Our target is an HTH domain-containing protein from a Nocardia species, possibly just one domain of that protein: MALSESETKILTALAAEQLTVQRLVAVTGLTETTVRNALYKMTYDGLTVGRGSRPATYEISDLGRLANSRRLGQFVPEPPAATS

Our starting binder is an antibody Fv: VH: QVQLTESGPGLVAPSQSLSITCTVSGFSLSLSLIHWVRQPPGKGLEWLVVIDQKGEAYYNSALKSRLSISKDNSKSQVFLKMNSLQTDDTAMYYCARLGNRNYWGQGTTLTVSS VL: DIELTQSPATLSVTPGDSVSLSCRASQSVGEILHWYQQKSHESPRLLIKYATTLDSGIPSRFSGSGSGTDFTLSINSVETEDFGMYFCQQVPSYPYTFGGGTKLEIK

A model of the two together, with the target as the first chain:
């Protein structure tokens, strides 16, 4: 599944540092609703990881870094098979 | 090919504990979230827990006091434990990798009965 | 917890009919709602992700709509393989709650 423009902005910001929703709103210029919905989706898909609470901080996962580097209509690849 | 397989005790007495293992292949457990979902006979799906890439768990609040989850990335296994079993814990138990692509195990039946 | 209420509990239809299944959330879930199909003795199958997006391989007669609290799964011209259970699932809030389900059965 290809990443949206909003998702790419968020992942790019998170590639640099762990951020809260409020900081992501500030650095991306997206609405809070857009940021939260993108984070729910990307966390569920394994592209971001939420940490802590009140407020939670978010970081990009290794799969998220791969997906961001392949932006513009590319598939998010499945993780490679574990070898025995 | 992505595969998840549940393995559990089948039959357990009330008040005892459940241990179910989910063994995965065809993907890296260290990069994935694994969910547990149960389904009592003839009833709907109840989400139980997810363990994330870092090993942190997020539980169904109604069951949190009785559930624990862990994993061993090197063995490609996720472990679910549930304490204080009662007859209404009788269900099919599934492990699943959800998200952009969905993969479910075939399920393992737990019967809680004297 | 977010409660998902599915209605109707049972839908009895003839193949070729078009139907709509409802899922209502107790709080807004935005567009982060999934639909699953489950046939007897099978694991659930993802149909619609993020309210409107068909999963790969799902026939185009399935569609999803809605946002916030009110969501609909539509089946245009039901086929015999479509009979079974349908569940919605919300994602924004732990626990990732499923609805109680709608049974689609032959009239």
């Amino acid at each position: 599944m290809a990443l949206s423009e909003s998702e790419t902005k968020i992942l790019t910001a998170l590639a640099a540092e762990q951020l809260t929703v409020q900081r992501l709103v500030a650095v991306t210029g997206l609405t809070e609703t857009t940021v939260r919905n993108a984070l729910y989706k990307m966390t569920y898909d394994g592209l971001t990881v939420g940490r802590g609470s009140r407020p939670a901080t978010y970081e990009i996962s290794d799969l998220g870094r791969l997906a961001n580097s392949r932006r513009l209509g590319q598939f998010v690849p499945e993780p490679p098979a574990a070898t025995s | 090919q992505v595969q998840l397989t549940e393995s559990g005790p089948g039959l357990v007495a009330p008040s005892q504990s459940l241990s179910i293992t989910c063994t995965v292949s065809g993907f890296s457990l260290s990069l994935s979230l694994i969910h547990w979902v149960r389904q009592p006979p003839g009833k709907g799906l109840e989400w139980l827990v997810v363990i994330d890439q870092k090993g942190e768990a997020y539980y169904n609040s109604a069951l949190k006091s009785r559930l624990s989850i862990s994993k061993d990335n090197s063995k490609s296994q996720v472990f679910l434990k549930m304490n204080s079993l009662q007859t209404d814990d009788t269900a099919m138990y599934y492990c699943a990798r959800l998200g952009n692509r969905n993969y479910w195990g075939q399920g393992t039946t737990l019967t809680v009965s004297s | 917890d977010i409660e998902l209420t599915q209605s109707p509990a049972t839908l009895s239809v003839t193949p070729g009919d078009s139907v709509s299944l409802s899922c209502r959330a107790s709080q807004s879930v935005g567009e982060i709602l999934h639909w699953y199909q489950q046939k007897s003795h099978e694991s659930p199958r993802l149909l619609i992700k993020y309210a409107t997006t068909l999963d790969s391989g799902i026939p185009s007669r399935f569609s999803g709509s809605g946002s916030g609290t009110d969501f609909t799964l539509s089946i245009n011209s039901v086929e015999t393989e479509d009979f079974g259970m349908y569940f919605c699932q919300q994602v924004p809030s732990y626990p990732y709650t499923f609805g109680g389900g709608t049974k689609l059965e032959i009239k």

Every structure and binding outcome here comes from a predictive model, and none has been measured. Antibody residues carry HC or LC, for heavy or light chain, and are numbered sequentially along each chain. Unprefixed residues belong to the target.

The site centres on a target helix bearing Y40, K41, Y44 and D45. At the start, Y44 sits among HC H35, HC L98, LC H34, LC V91 and LC Y96, and hydrogen-bonds to LC Q89. The heavy chain also reaches a loop near the target's C-terminus, where HC R97 forms a salt bridge with E78. Each mutant is built on and compared with the best design so far, the baseline.

## Mutant 1

We begin with HC F27->V, HC L33->E and LC V91->L, which together rank far worse. In the baseline, HC F27 grazes the C-terminal loop, HC L33 brushes T43, Y44 and G46, and LC V91 rests against Y44. The mutant has no reliable pose. A partly buried charge or crowding around Y44 could be responsible, but we cannot separate the mutations.

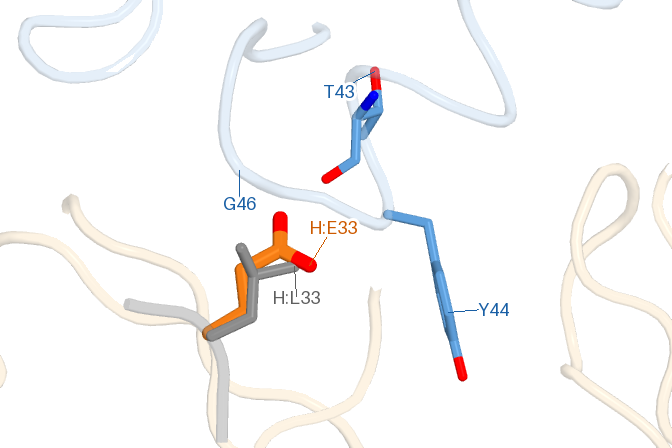
HC L33->E, overlaid on the baseline pose near T43, Y44 and G46, with the old side chain gray, the new one orange and target residues blue. Here and below, any dashes link polar atoms that lie close in one sampled model; only those that persist from model to model count as bonds in the text.

## Mutant 2

LC Y50->R is predicted to destabilize the complex severely. This CDR-L2 tyrosine lies against K41 and hydrogen-bonds to D45, and with arginine the model cannot place the antibody confidently. Although arginine could pair with D45, it probably cannot reproduce the tyrosine's geometry, and it brings positive charge toward K41.

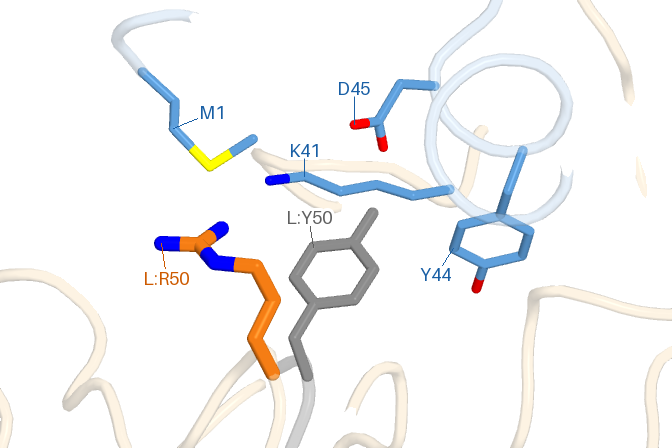
LC Y50->R, overlaid on the baseline pose, with M1, K41, Y44 and D45.

## Mutant 3

HC N100->K, in CDR-H3, gives a poorer predicted binder. Both residues touch M1 and hydrogen-bond to D45 through their own backbone, so the contacts leave the loss unexplained.

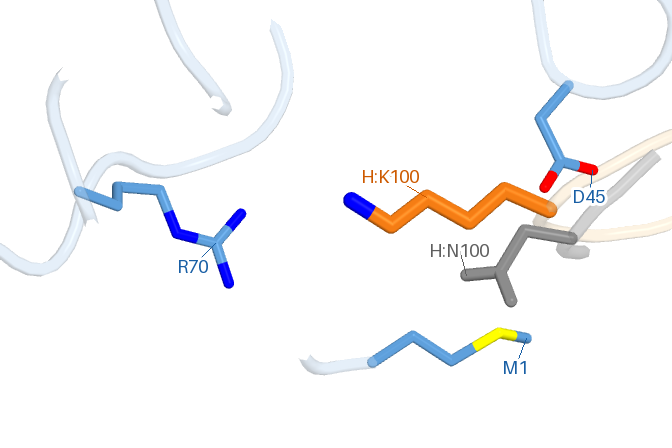
HC N100->K with M1, D45 and R70.

## Mutant 4

Next come HC G26->L, HC F27->D and HC G99->N, and the predicted effect is strongly negative. The first two positions, in CDR-H1, originally skim the C-terminal loop, while HC G99 lightly touches Y44 and D45. No dependable pose emerges. Replacing glycines can strain a loop, though losing the aromatic ring may matter too.

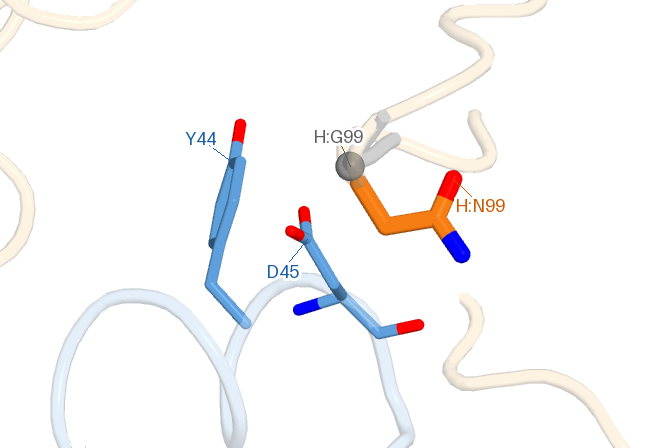
HC G99->N, superimposed on the baseline pose beside Y44 and D45.

## Mutant 5

HC F27->H ranks about the same, and we keep the baseline. Phenylalanine only grazes P79 through A82, whereas histidine settles against P79. That closer contact brings no evident gain, but the position seems to tolerate a more polar ring.

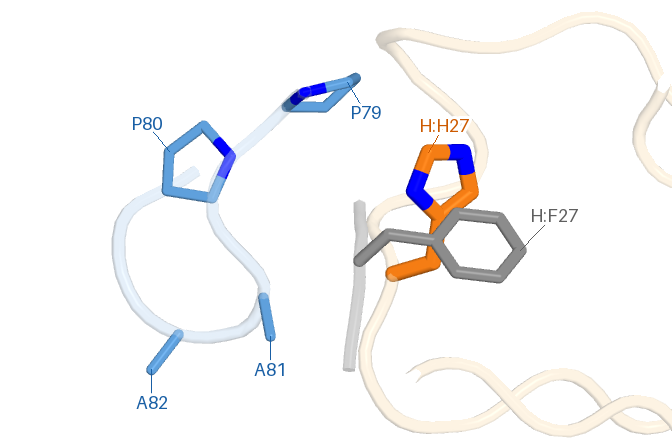
HC F27->H with P79, P80, A81 and A82.

## Mutant 6

With LC I32->L, the antibody is predicted to bind more tightly. This CDR-L1 residue leans on Y40 both before and after. Leucine is similarly hydrophobic but branches farther from the backbone, which may let it fit the ring more comfortably. We carry it forward into a new baseline.

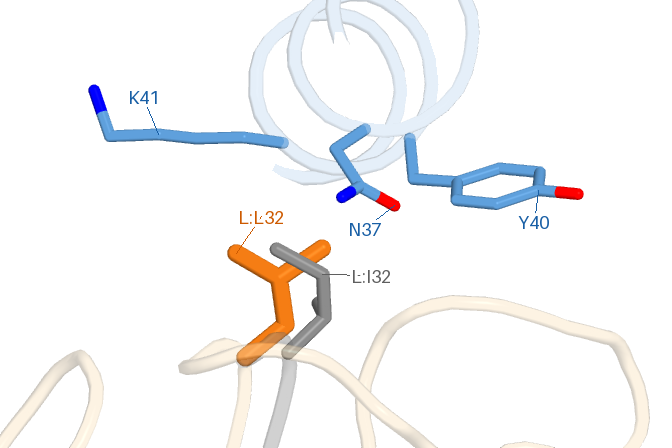
LC I32->L with N37, Y40 and K41.

## Mutant 7

Combining HC L98->I, LC D55->E and LC P92->F makes a far poorer predicted binder. In this baseline, HC L98 brushes Y44, LC D55 has no consistent target partner, and LC P92 sits against Y40. The mutant's placement is uncertain. Phenylalanine may be too bulky beside Y40, but the other mutations could also be at fault.

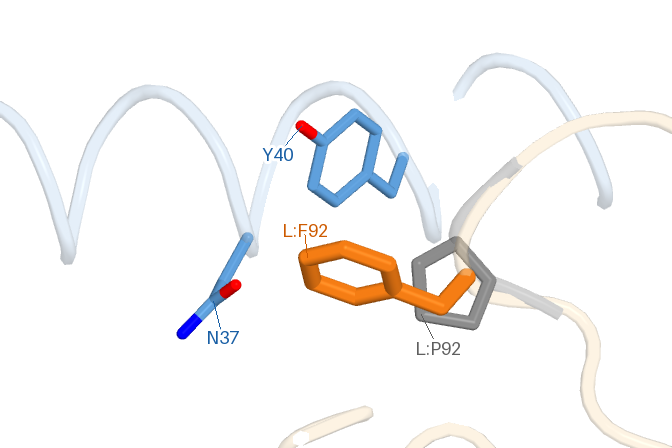
LC P92->F, overlaid on the baseline pose near N37 and Y40.

## Mutant 8

LC P92->L alone ranks worse. Leucine keeps the contact with Y40, and HC L31 even gains packing against D62, so the contacts offer no explanation. Perhaps proline's constrained backbone helps hold CDR-L3 in shape.

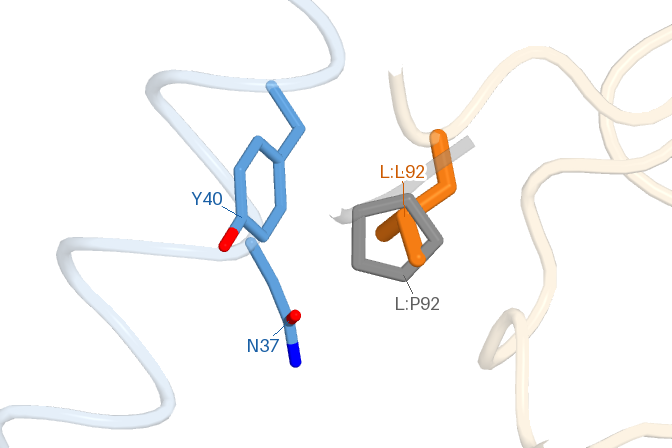
LC P92->L with N37 and Y40.

## Mutant 9

HC D52->F, HC Q53->D and LC Y50->N are together predicted to destabilize the complex greatly. Before the change, HC D52 skims V49, HC Q53 hydrogen-bonds to the G46 backbone, and LC Y50 engages K41 and D45. Afterward there is no trustworthy pose. The shorter aspartate and asparagine may fail to reach those hydrogen-bond partners.

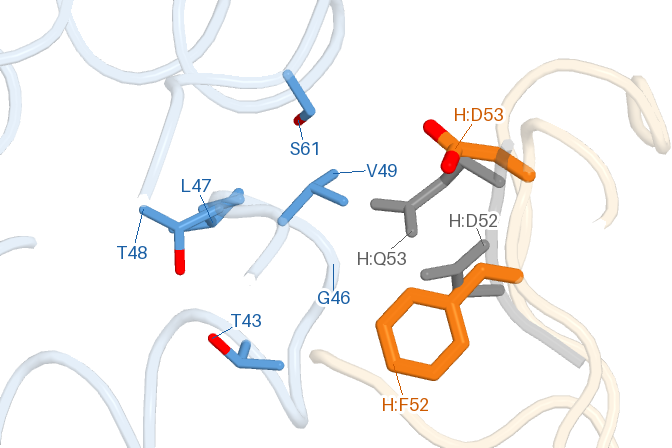
HC Q53->D and HC D52->F, overlaid on the baseline pose near G46, T48 and V49.

## Mutant 10

For HC L33->M, HC Y58->D and LC Y96->F, the predicted effect is sharply negative. In the baseline, HC L33 grazes the helix end, HC Y58 hydrogen-bonds to the backbone of G50 in a strand, and LC Y96 presses on Y44. Without a confident mutant pose, we can only suspect that losing one or both tyrosines contributes.

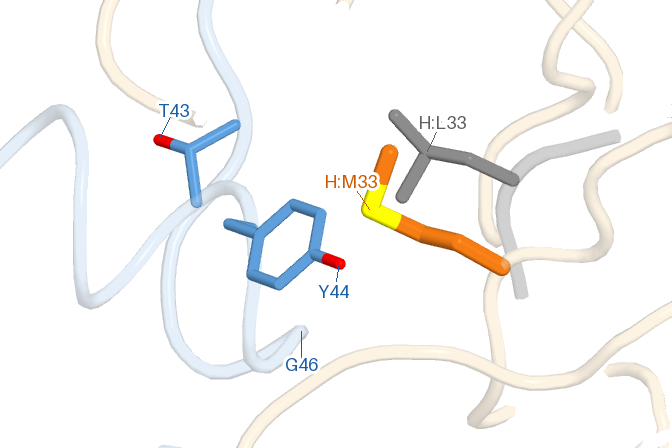
HC L33->M with T43, Y44 and G46.

## Mutant 11

Now we take HC K54->E, HC G99->R and the reversion LC L32->I, and the mutant ranks far worse. HC K54 lies against the similarly charged R51, so glutamate looks attractive on paper, yet no reliable pose results. The reversion undoes our gain at Y40, and arginine may fit badly beside Y44 and D45. The charge swap's own effect stays unknown.

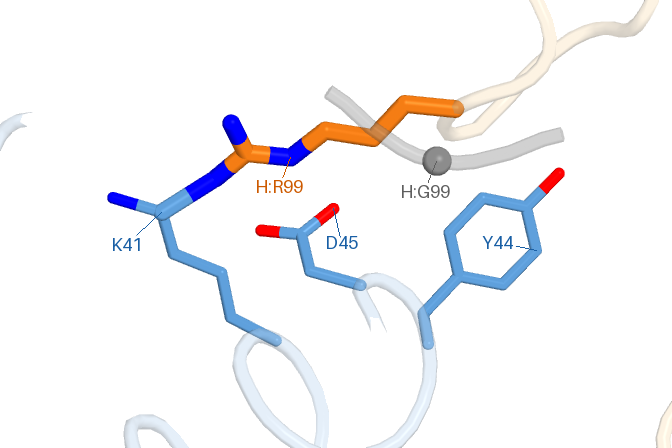
HC G99->R with K41, Y44 and D45.

## Mutant 12

The LC Y50->F mutant is predicted to bind far more weakly. Phenylalanine retains the ring that lay against K41 and lacks only the hydroxyl that bonded to D45, yet the model no longer settles on a pose. That points to the hydrogen bond as important, and fits the losses with arginine and, in combination, asparagine.

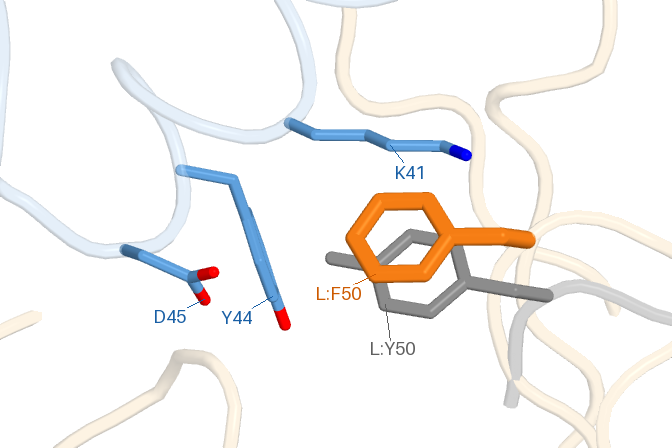
LC Y50->F with K41, Y44 and D45.

## Mutant 13

HC L31->T, HC K54->E and LC L32->N yield a much poorer predicted binder. In the baseline, HC L31 brushes D62 and L63, HC K54 meets R51, and LC L32 covers Y40. The new contacts cannot be read with confidence. Polar asparagine plausibly suits Y40 less than leucine does, though the charge swap again complicates the picture.

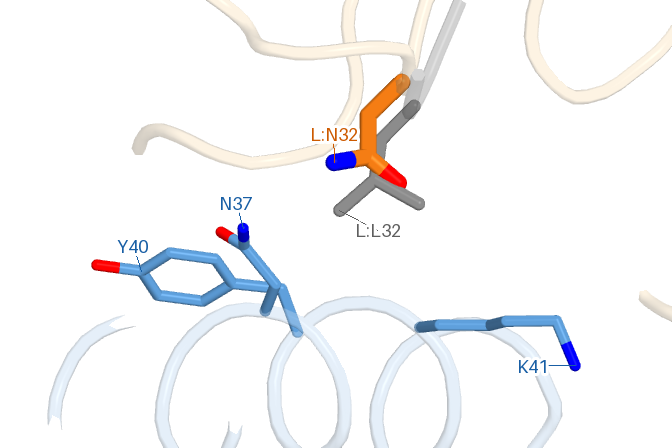
LC L32->N, superimposed on the baseline pose with N37, Y40 and K41.

## Mutant 14

LC Y96->W ranks far worse. The CDR-L3 tyrosine forms part of the pocket around Y44, and tryptophan leaves no convincing pose. A reasonable inference is that the larger ring system does not fit there.

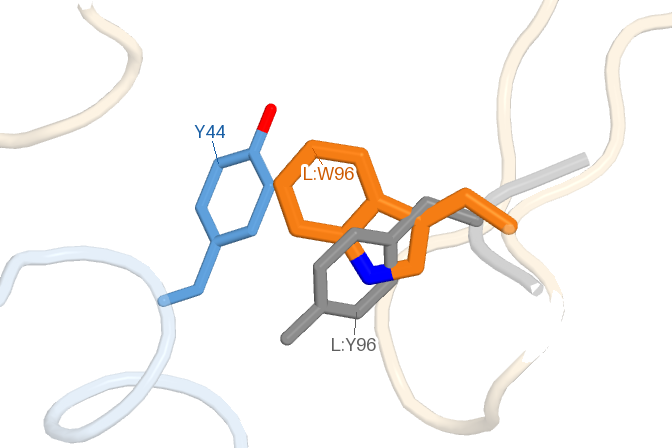
LC Y96->W, overlaid on the baseline pose beside Y44.

## Mutant 15

HC L31->I, HC S32->A and HC G99->H are together predicted to stabilize the complex. Where leucine only brushed D62 and L63, HC I31 nestles against L63, E78 and P79. HC A32, like the serine, has no steady target contact. HC H99 replaces glycine's light touch with packing against D45 and a hydrogen bond to its backbone.

The neighbours adjust too. HC N100 trades its bond to D45 for one to the V76 backbone, HC R101 gains packing with F75 and LC Y50 with D45, and HC H35 loses its packing with Y44. Fuller contact with the helix end and C-terminal loop may explain the gain, but no single mutation can take the credit. All three enter the baseline.

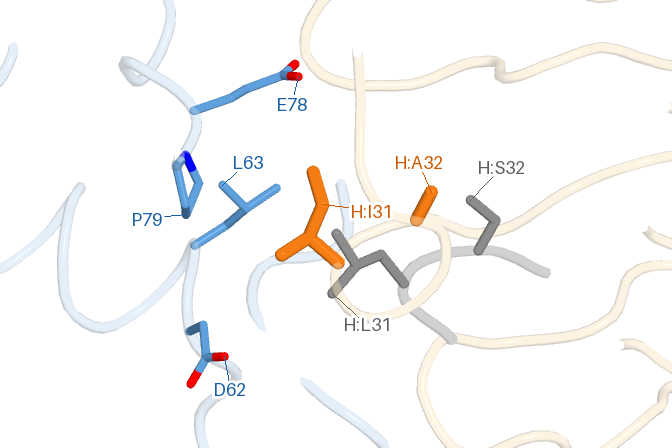
HC L31->I and HC S32->A with D62, L63, E78 and P79.

## Mutant 16

HC L98->I, now on its own, has a strongly negative predicted effect. Both side chains rest against Y44, so the contacts do not account for it. Branching next to the backbone may disturb CDR-H3, which could also have contributed in mutant 7.

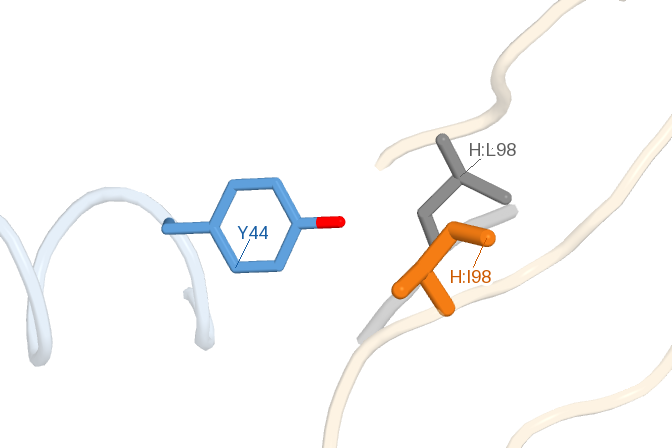
HC L98->I beside Y44.

## Mutant 17

With HC R101->V, the antibody is predicted to bind much more weakly. The arginine lies against F75, and the valine mutant cannot be placed reliably. Valine may be too short to reach that ring, and it also removes a charge from CDR-H3.

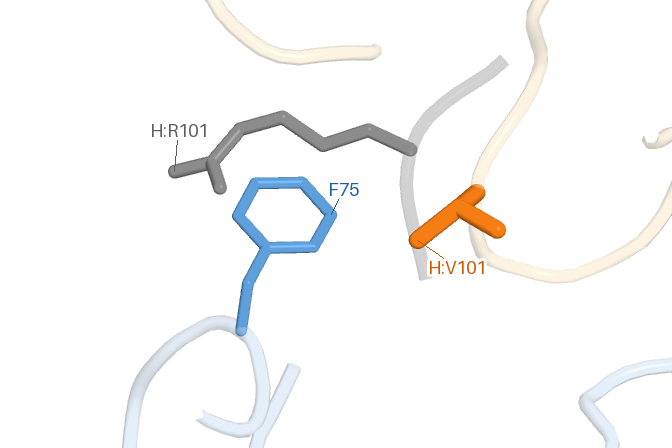
HC R101->V, overlaid on the baseline pose near F75.

## What the predictions favor

Our best design is mutant 15, which carries LC I32->L, HC L31->I, HC S32->A and HC G99->H. It ranks far better than the start, and its interface is confidently predicted.

Here is its sequence: VH: QVQLTESGPGLVAPSQSLSITCTVSGFSLSIALIHWVRQPPGKGLEWLVVIDQKGEAYYNSALKSRLSISKDNSKSQVFLKMNSLQTDDTAMYYCARLHNRNYWGQGTTLTVSS VL: DIELTQSPATLSVTPGDSVSLSCRASQSVGELLHWYQQKSHESPRLLIKYATTLDSGIPSRFSGSGSGTDFTLSINSVETEDFGMYFCQQVPSYPYTFGGGTKLEIK

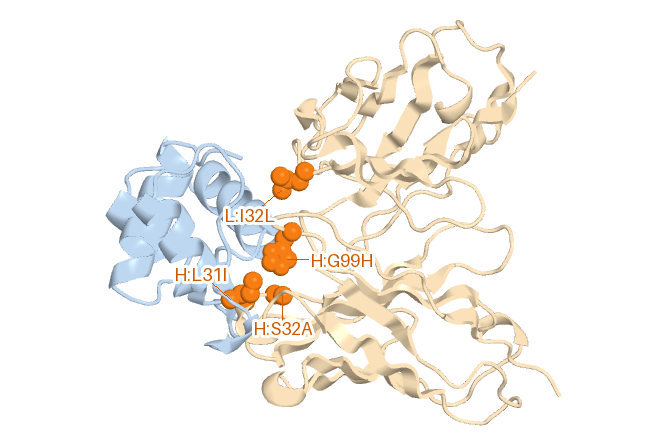
The whole final complex, with the target pale blue, the binder pale orange and side chains that differ from the start as orange spheres.

The predictions favor a close-fitting pocket for Y44, lined by HC L98, LC H34, LC V91 and LC Y96, with a hydrogen bond from LC Q89. Along the same helix, they favor hydrophobic LC L32 and rigid LC P92 against Y40, and LC Y50 with its ring on K41 and its hydroxyl at D45.

At the helix end, the best design uses polar HC H99 and HC Q53 to bond to the target's backbone. It holds the C-terminal loop with hydrophobic HC I31, hydrogen-bonding HC N100, and the long, charged HC R97 and HC R101. The support for HC I31, HC A32 and HC H99 applies to them as a set.

The predictions argue against losing the LC Y50 hydroxyl, enlarging LC Y96, replacing LC P92, putting lysine at HC 100 or shortening HC R101 to valine. They also warn against treating leucine and isoleucine as interchangeable: at both LC 32 and HC 98, facing the target's tyrosines, they favor leucine.